# Reading a Charged and Greasy Surface: A Nanobody on a Cro/Cl Family Regulator

How does one small protein hold a surface that is oily in one spot and charged in the next? The target is a Cro/Cl family transcriptional regulator from Bacillota, a family known for binding DNA. The binder is a nanobody. All structures and binding effects here come from computation, not from measurement.

Target sequence: MYQRIRDLREDNDFTQKFVAEKLSFSSTNYAKIERGEVVLTAEILIKLSALYNVSTDYILGLSDCSQRIKQKIK

Starting nanobody sequence: EVQLQASGGGLVQAGGSLRLSCAASRSLLSFIILGWYRQAPGKQRELVASIIGEDLTVYPDSVKGRFAISRDNAENTVYLQMNSLKPEDTAVYYCNTFDYDKREFWGQGTQVTVSS

Predicted complex (target, then binder):
Amino acid sequence: MYQRIRDLREDNDFTQKFVAEKLSFSSTNYAKIERGEVVLTAEILIKLSALYNVSTDYILGLSDCSQRIKQKIK
Amino acid sequence: EVQLQASGGGLVQAGGSLRLSCAASRSLLSFIILGWYRQAPGKQRELVASIIGEDLTVYPDSVKGRFAISRDNAENTVYLQMNSLKPEDTAVYYCNTFDYDKREFWGQGTQVTVSS
Repeated sequence: MYQRIRDLREDNDFTQKFVAEKLSFSSTNYAKIERGEVVLTAEILIKLSALYNVSTDYILGLSDCSQRIKQKIK
Repeated sequence: EVQLQASGGGLVQAGGSLRLSCAASRSLLSFIILGWYRQAPGKQRELVASIIGEDLTVYPDSVKGRFAISRDNAENTVYLQMNSLKPEDTAVYYCNTFDYDKREFWGQGTQVTVSS
């Protein structure tokens, strides 16, 4: 169960439909993501991290630090 | 207030290409999401392409590999390159933005018609 995914959406006053639409998930699949009924893939995490501008560790509940590590891919 | 001016639509034969442009009245860097949607008659609006944050692109399976969204921050313009067009791509295409204050903005549509 990944409670932070639901909390992030609710804290931003987004509907499940809005998030699913913007990230190109089916509404049914997005609801399963919030309920923890599907395995979180890297694609799901990257999309959520970009939408909310939070670290993937924060989304997974592995850290309370929501700040994203700056990308230096060179 | 944000104005979004979409252009580049038209009539094209199946297999052809078009590039849509959306000029924004505000810096593209002020938006979390830049996107293109489409709506065919009698159908619901659907996402076609988006850029989230700096450079994450998102596409539904129906257009993946055929459409490419891009941006030119210097010109405040978002593009949609549409290749290998099919009659089912016929729709009105809308540019859309979503800013950091959680406000959503829509452009007027531009018609794309793909003949067989």

Residues are numbered sequentially along each chain. On the target, Phe14, Phe18, Leu23, Ala50 and Leu51 offer nonpolar surface, while Glu21, Lys22 and Lys47 bring charge. In the starting model, the binder's CDR2 residues Ile52, Leu56 and Val58 cover the stretch from Ile46 to Leu51 and reach Leu23. Its CDR3 places Phe98 on the two phenylalanines and pairs Glu104 with Lys22. This nanobody is the first current lead, and each round is judged against the current lead of its moment.

## The helical patch beneath the loops

Q: What is the impact of Val58→Trp/Tyr59→Phe/Phe98→Val, two swaps in CDR2 and one in CDR3, on binding strength?

A: Predicted binding strength decreases, and the current lead stays. Val58 rests on the target's Leu23 and Lys47; Trp58 keeps Lys47 but trades Leu23 for Ser24. Phe59 loses a faint touch on Ser24, and Val98 gives up Phe14 while gaining Lys22. Perhaps bulky Trp fits poorly where Val sat, though the three swaps can't be separated.

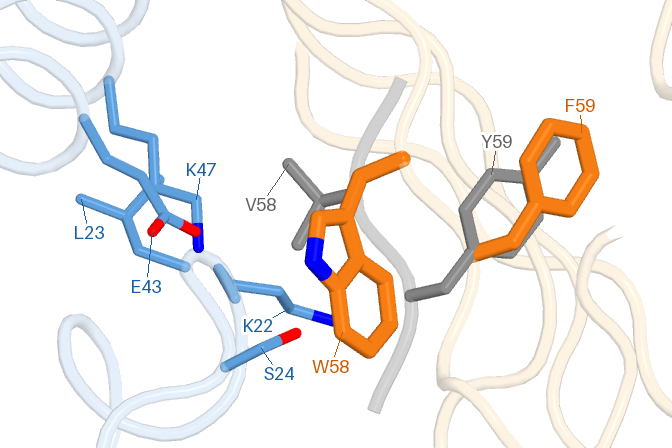
Val58→Trp/Tyr59→Phe, old side chains gray and new ones orange, beside the target's Lys22, Leu23, Ser24, Glu43 and Lys47 in blue. These views use one predicted model apiece and draw its polar contacts as dashes; some don't hold up in repeat predictions, and the text doesn't count them.

Q: Stronger binder, weaker binder or no change: where does Ile33→Tyr/Ile52→Val/Asp55→Asn belong, with one swap in CDR1 and two in CDR2?

A: No change, by prediction, so none of it is carried forward. Tyr33 gives up Leu51 but hydrogen-bonds to the backbone of the target's Lys22. Val52 keeps Ala50 and Leu51 and adds Leu23. Residue 55 has no steady contact either way. The modest gains and the loss may simply offset.

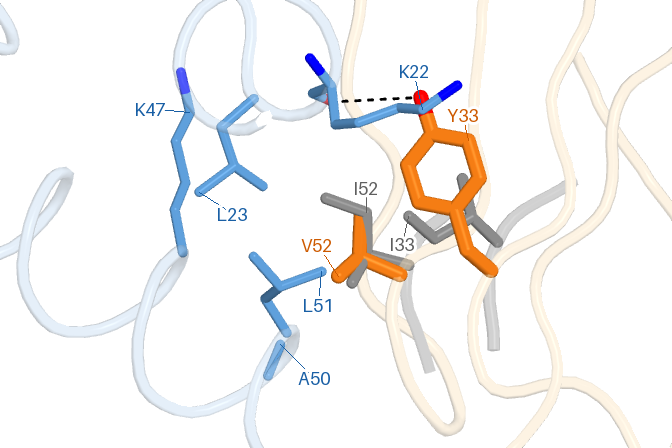
Ile33→Tyr/Ile52→Val is shown with target residues Lys22, Leu23, Lys47, Ala50 and Leu51.

Q: Suppose Ile52→Met/Val58→Ser/Asn96→Trp were introduced, two swaps in CDR2 and one in CDR3. What would happen to binding?

A: Probably little change at all, the model predicts, and the current lead stands. Met52 spreads over Leu23, Lys47, Ala50 and Leu51, and Ser58 hydrogen-bonds to Lys47 and to the backbone of Leu23. Against that, Trp96 loses Asn96's hydrogen bond to Lys22, and Glu104 loses its salt bridge there. Polar gains in one place may be paying for polar losses in another.

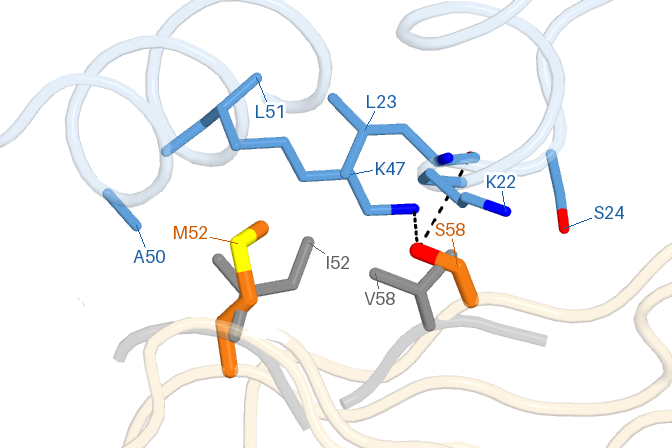
Ile52→Met/Val58→Ser is shown with target residues Lys22, Leu23, Ser24, Lys47, Ala50 and Leu51.

Q: What does Ile33→Phe/Ile52→Met/Tyr59→Val, one swap in CDR1 and two in CDR2, do to binding strength?

A: Predicted binding strength decreases; the current lead is kept. Phe33 holds Lys22 but loses Leu51. Met52 now meets Leu23 and Lys47 instead of Ala50 and Leu51, and the unchanged Leu56 also drops Ala50. Less nonpolar surface covered around Ala50 and Leu51 may be part of the cost.

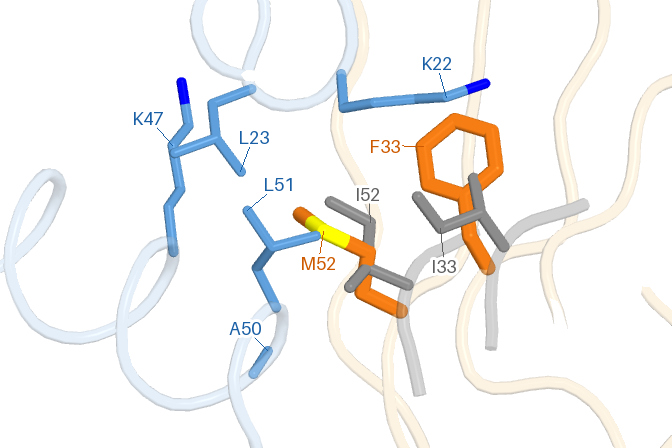
Ile33→Phe/Ile52→Met is shown with target residues Lys22, Leu23, Lys47, Ala50 and Leu51.

Q: Which bin suits Ile33→Tyr/Glu54→Pro/Phe98→Leu, one swap in each CDR: stronger, weaker or no change?

A: Stronger binder, and by a large predicted margin. All three swaps carry forward in a new current lead. Tyr33 again bonds to the backbone of Lys22, Pro54 just grazes Gln71, and Leu98 keeps Phe18 while releasing Phe14. Elsewhere, Ile32 gains Asn53 and Glu104 gains Phe18, though Leu56 loses Ala50. Leu98, smaller than Phe but still nonpolar, may suit Phe18 well; the credit belongs to the set.

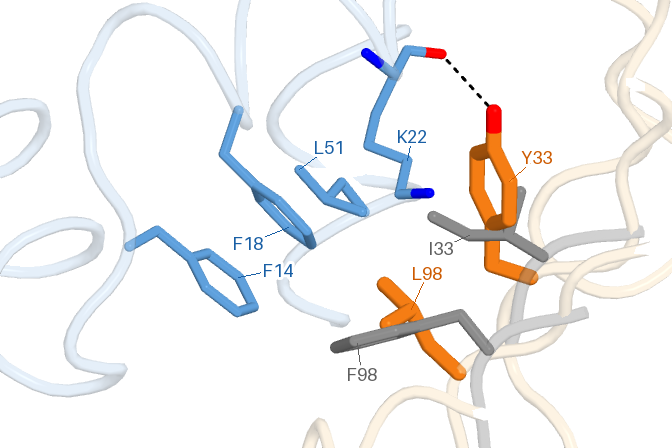
Ile33→Tyr/Phe98→Leu is shown with target residues Phe14, Phe18, Lys22 and Leu51.

## The outer edge of CDR2

Q: Suppose Asp55→Asn alone were made in CDR2. What would happen to binding?

A: Probably little change, according to the prediction, and Asp55 remains in the current lead. Asp55 only brushes the target's Lys74, and Asn55 makes no steady contact at all. With so little touching before or after, a flat result is unsurprising.

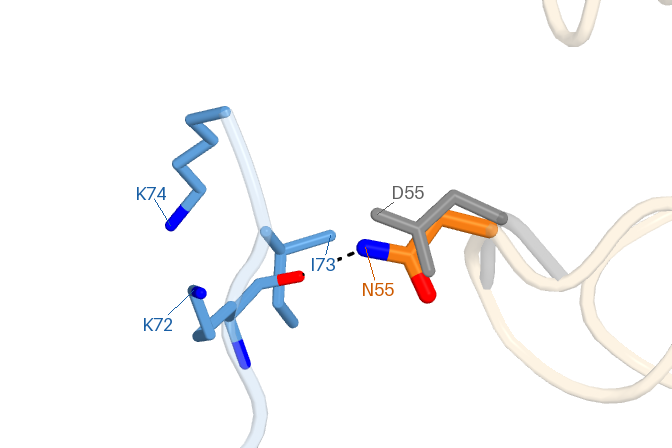
Asp55→Asn is shown with target residues Lys72, Ile73 and Lys74.

Q: What is the impact of Thr57→Tyr, also alone in CDR2?

A: Predicted binding strength is unaffected, and Thr57 stays. Neither side chain has a steady partner on the target here. An aromatic ring is useful only if it has something to meet.

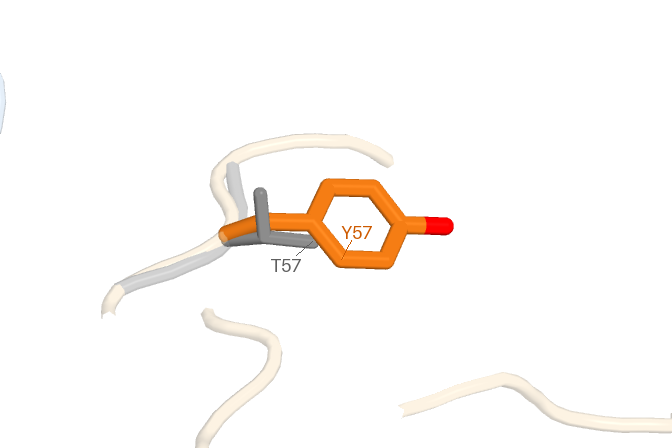
Thr57→Tyr is shown, with no target residue close enough to be drawn.

## CDR3 and its neighbors

Q: Into which bin does Tyr100→Asn/Lys102→Val/Glu104→Leu fall, all three swaps in CDR3?

A: Weaker binder, by a large predicted margin; the current lead is unchanged. In that lead, Lys102 lies along the target's Asn12, Phe14 and Tyr52, Glu104 pairs with Lys22 and touches Phe18, and Tyr100 skims Asn53. With the swaps, the model finds no placement it can trust, so new contacts can't be read. Leu cannot replace the charge that Glu104 offers Lys22, a plausible part of the loss.

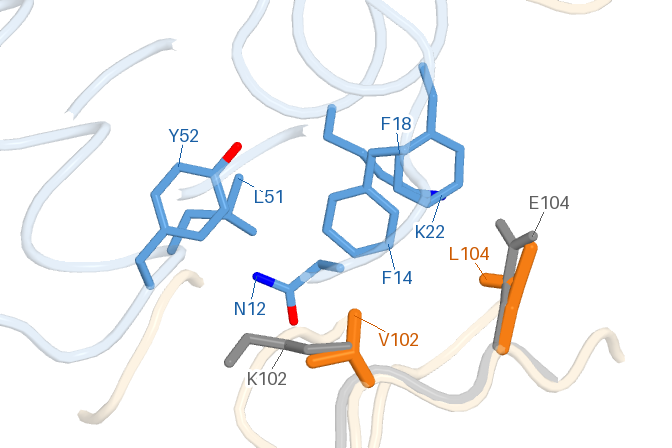
Lys102→Val/Glu104→Leu, laid onto the earlier design's pose, is shown with target residues Asn12, Phe14, Phe18, Lys22, Leu51 and Tyr52.

Q: Suppose Asp55→Asn/Leu98→Ser/Lys102→Thr were introduced, one swap in CDR2 and two in CDR3. What then?

A: Binding would probably weaken greatly, the model predicts, and nothing is carried forward. Leu98 sits on Phe18 and Lys102 on Asn12, Phe14 and Tyr52; the variant has no dependable pose to compare. Small, polar Ser likely makes a poorer partner for Phe18 than Leu does, but the swaps arrive together.

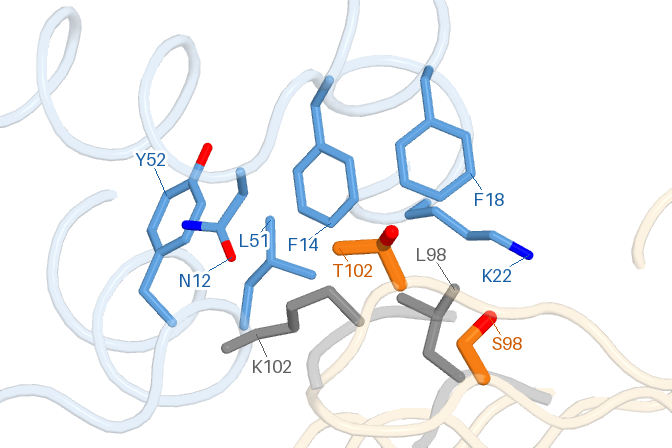
Leu98→Ser/Lys102→Thr is shown with target residues Asn12, Phe14, Phe18, Lys22, Leu51 and Tyr52.

Q: What do Ser50→Arg/Pro54→Leu/Tyr100→Phe, two swaps in CDR2 and one in CDR3, do to binding strength?

A: Predicted binding strength decreases sharply, so the current lead holds. The old contacts are all light: Ser50 at Lys22, Pro54 at Gln71, Tyr100 at Asn53. No reliable new pose emerges. Arg50 would bring positive charge near positive Lys22, which may hurt, but the light contacts alone don't explain so large a drop.

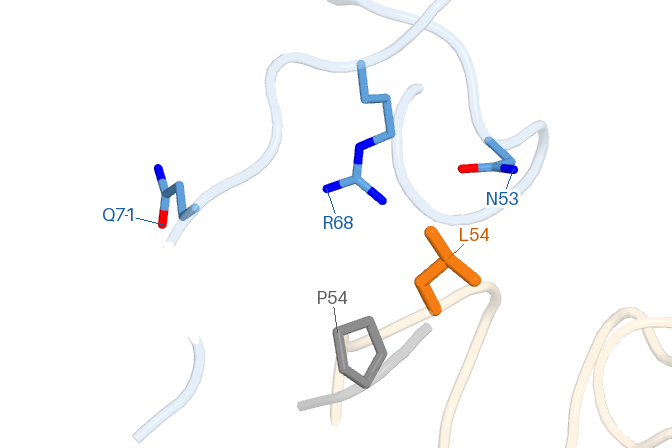
Pro54→Leu is shown with target residues Asn53, Arg68 and Gln71.

Q: Stronger, weaker or no change for Asp55→Gln/Leu98→Trp/Glu104→Trp, one swap in CDR2 and two in CDR3?

A: Weaker binder, with a large predicted loss; the current lead stays. Leu98 and Glu104 both touch Phe18, and Glu104 also pairs with Lys22. The model can't place the variant with confidence. Trp104 carries no charge to answer Lys22, and two bulky rings may crowd the site.

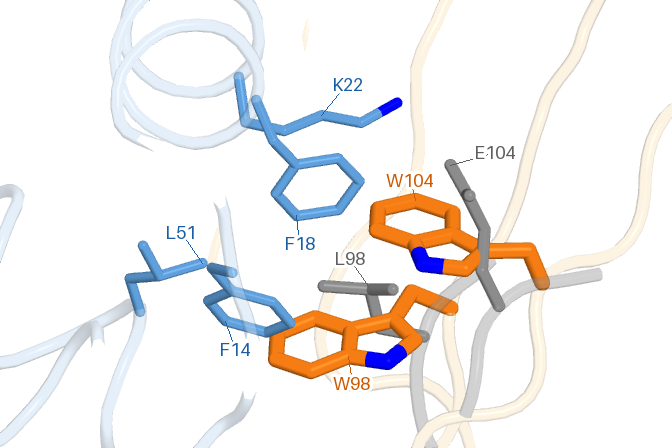
Leu98→Trp/Glu104→Trp is shown with target residues Phe14, Phe18, Lys22 and Leu51.

Q: Suppose Tyr33→Glu/Val58→Trp/Glu104→Trp were made, one swap in each CDR. What would happen?

A: Binding would probably weaken by a wide margin, on the model's prediction, and the lead is untouched. Tyr33 bonds to the backbone of Lys22, Val58 rests on Lys47, and Glu104 pairs with Lys22. No trustworthy pose shows what replaces them. Losing Glu104's charge is again a likely contributor, not a proven one.

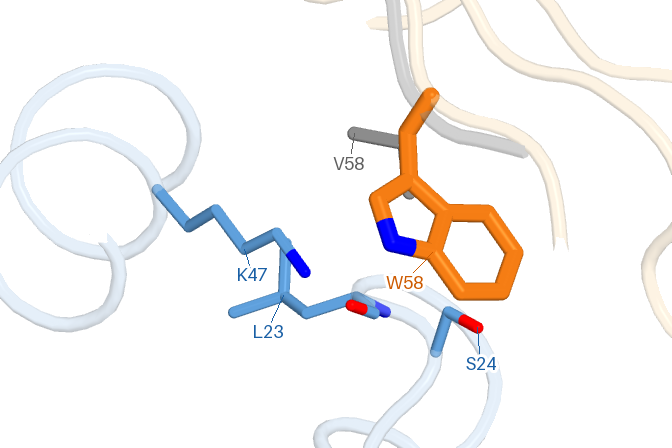
Val58→Trp, laid onto the earlier design's pose, is shown with target residues Leu23, Ser24 and Lys47.

## CDR1 against Lys22 and Asn53

Q: What is the impact of Leu29→Phe/Tyr33→Ile/Asp55→Asn, two swaps in CDR1 and one in CDR2?

A: Predicted binding strength decreases, and the current lead remains. Ile33 regains Leu51 but loses Tyr33's hydrogen bond to Lys22. Residue 29 has no steady contact before or after, and Asn55 loses a faint touch on Lys74. Nearby, Ile32 leaves Asn53, Ile52 leaves Leu51 and Glu104 leaves Phe18, while Lys102 gains a hydrogen bond to Asn12. The nonpolar Ile side chain cannot make Tyr's hydrogen bond, a probable part of the cost.

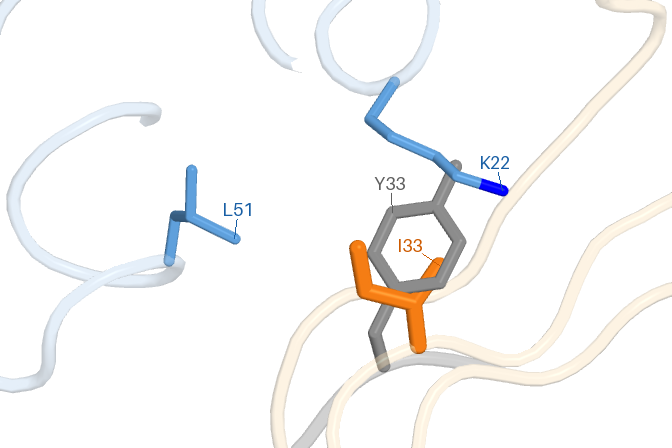
Tyr33→Ile is shown with target residues Lys22 and Leu51.

Q: Which bin takes Ile32→Val/Ser50→Ala/Leu98→Asp, one swap in each CDR?

A: Weaker binder, by a large predicted margin, so no swap is kept. Ile32 rests on Asn53, Ser50 skims Lys22 and Leu98 covers Phe18. The new pose is too uncertain to read. A charged Asp facing nonpolar Phe18 is a likely mismatch, though the round doesn't isolate it.

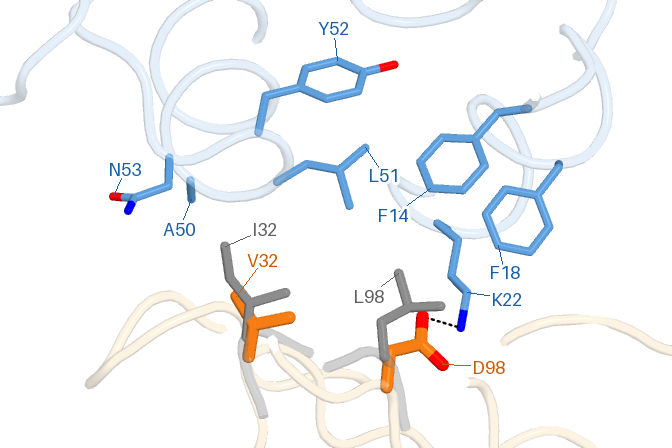
Ile32→Val/Leu98→Asp is shown with target residues Phe14, Phe18, Lys22, Ala50, Leu51, Tyr52 and Asn53.

Q: Suppose Ile32→Val/Leu56→Tyr/Tyr100→Gln were introduced, again one swap in each CDR. What would happen to binding?

A: It would probably weaken, the prediction says, and the current lead stays. Tyr56 keeps Ile46 and Lys47 and even adds Ala50. But Val32 loses Asn53, and Gln100 loses its light touch there. Shorter Val may simply not reach Asn53 as Ile does.

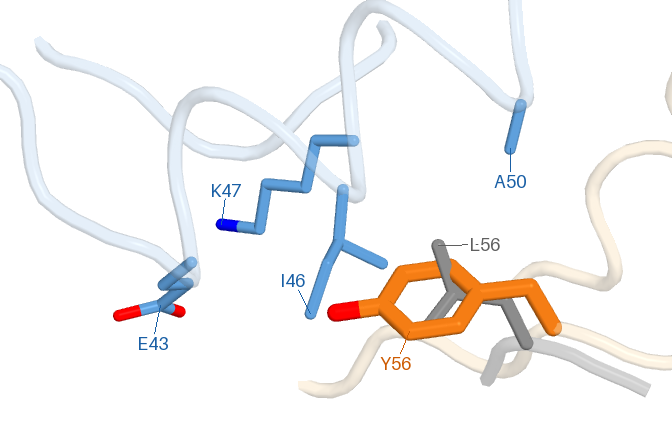
Leu56→Tyr is shown with target residues Glu43, Ile46, Lys47 and Ala50.

## CDR2 from Ile46 to the C-terminal loop

Q: What do Ile52→Val/Leu56→Val/Thr57→Tyr, all in CDR2, do to binding strength?

A: Predicted binding strength increases, and all three swaps join a new current lead. Val52 keeps Ala50 and Leu51 and adds Leu23; Val56 keeps Ile46 and Lys47 and adds Ala50. Unchanged Val58 also gains Leu23, while Tyr57 still has no steady contact. Compact nonpolar side chains may settle more closely on this patch, but the gain belongs to the trio.

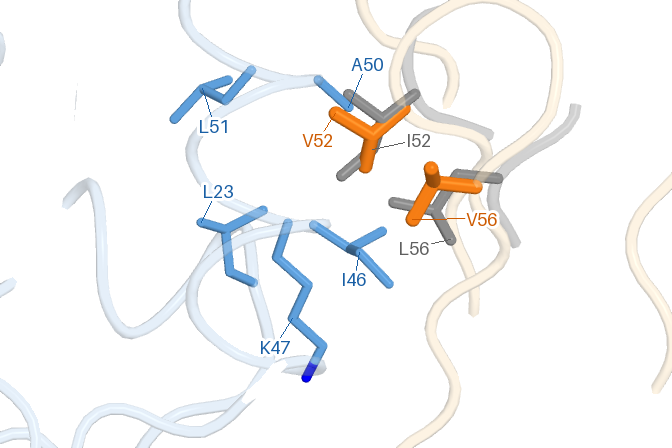
Ile52→Val/Leu56→Val is shown with target residues Leu23, Ile46, Lys47, Ala50 and Leu51.

Q: Stronger, weaker or no change: where does Val56→Ile/Lys102→Ser/Glu104→Gln go, one swap in CDR2 and two in CDR3?

A: Weaker binder, by prediction, and the current lead keeps its residues. Ile56 loses Lys47. Ser102 stays by Asn12 and Phe14 and gains a hydrogen bond to Asn12. Gln104 still touches Phe18, but its link to Lys22 falls from salt bridge to hydrogen bond. Trading a charged partner for a neutral one may account for some of the loss.

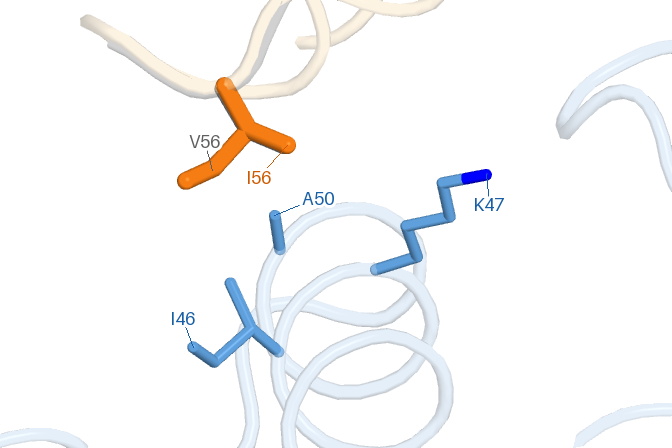
Val56→Ile is shown with target residues Ile46, Lys47 and Ala50.

Q: Suppose Tyr33→Ile were made by itself in CDR1. What would happen to binding?

A: It would likely weaken, the model predicts, so Tyr33 stays. Ile33 gains Leu51 but gives up the hydrogen bond to the backbone of Lys22. Ile32 also loses Asn53, and Glu104 loses Phe18. Because this swap stands alone, the predicted loss can be assigned to it, and the missing polar bond is a reasonable explanation.

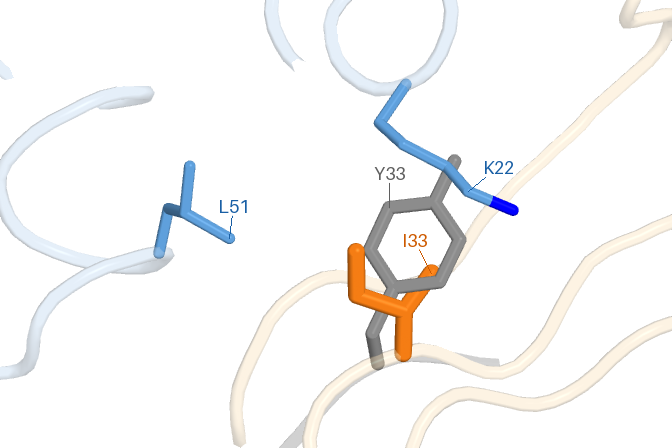
Tyr33→Ile is shown with target residues Lys22 and Leu51.

Q: What is the impact of Asp55→Asn, alone in CDR2, on this current lead?

A: Predicted binding strength increases, and Asn55 is carried forward. Asp55 barely meets Gln71. Asn55 hydrogen-bonds to Gln71 and to the backbone of Lys72, while its own backbone bonds to Lys74. Pro54 now rests on Gln71 and Ile73 and shares a backbone bond with Lys74. The same swap was flat on the earlier lead, so its value seems to depend on the surrounding residues; neutral, polar Asn may suit this newly engaged loop.

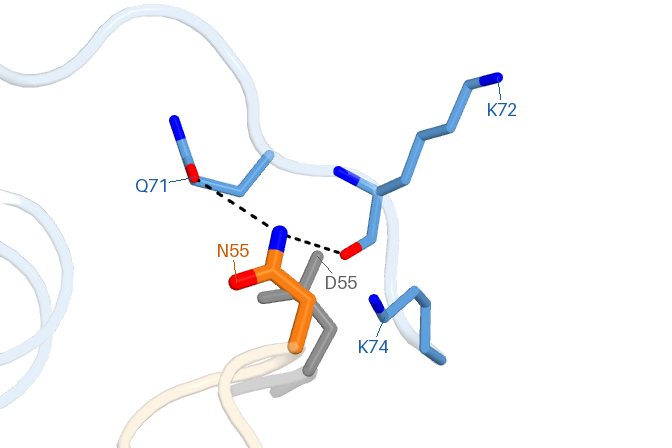
Asp55→Asn is shown with target residues Gln71, Lys72 and Lys74.

## The assembled interface

The overall best is this latest lead, predicted to bind far more strongly than the start. It carries Ile33→Tyr/Ile52→Val/Glu54→Pro/Asp55→Asn/Leu56→Val/Thr57→Tyr/Phe98→Leu. Tyr57, idle when first introduced, now hydrogen-bonds to the backbone of Lys74.

Final nanobody sequence: EVQLQASGGGLVQAGGSLRLSCAASRSLLSFIYLGWYRQAPGKQRELVASIVGPNVYVYPDSVKGRFAISRDNAENTVYLQMNSLKPEDTAVYYCNTLDYDKREFWGQGTQVTVSS

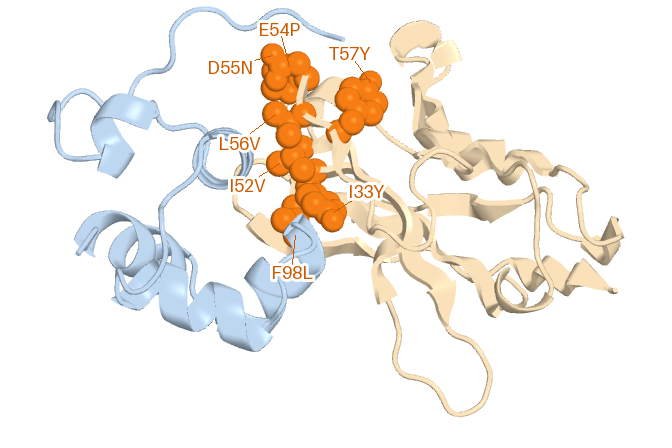
The whole final complex is shown with the target pale blue, the binder pale orange and the changed side chains as orange spheres.

## What this target wants from a binder

The predictions favor Tyr at binder position 33, where it can bond to the backbone of Lys22; returning to Ile costs strength even as a lone swap. At 52 and 56 they favor compact, nonpolar Val over the patch from Ile46 to Leu51, though the two were improved together with Tyr57. Val58 belongs to the same patch: both rounds with Trp there weaken, while one with Ser is flat, always in company.

At 98, Leu against Phe18 looks best. Val, Ser, Trp and Asp all appear in weaker sets, so moderate nonpolar bulk is the safer choice. At 104, Glu suits Lys22; every set that removes its charge weakens. Lys102, beside Asn12 and Phe14, is also best left alone, although no round tests it by itself.

Along the C-terminal loop, Pro54, Asn55 and Tyr57 work as neighbors. Asn55 helps only once the later CDR2 is in place, so a flat result in one setting needn't be permanent. What to avoid, as far as these models can tell, is charge or small polar groups against Phe18, a neutral residue opposite Lys22 at 104, and oversized rings at 58.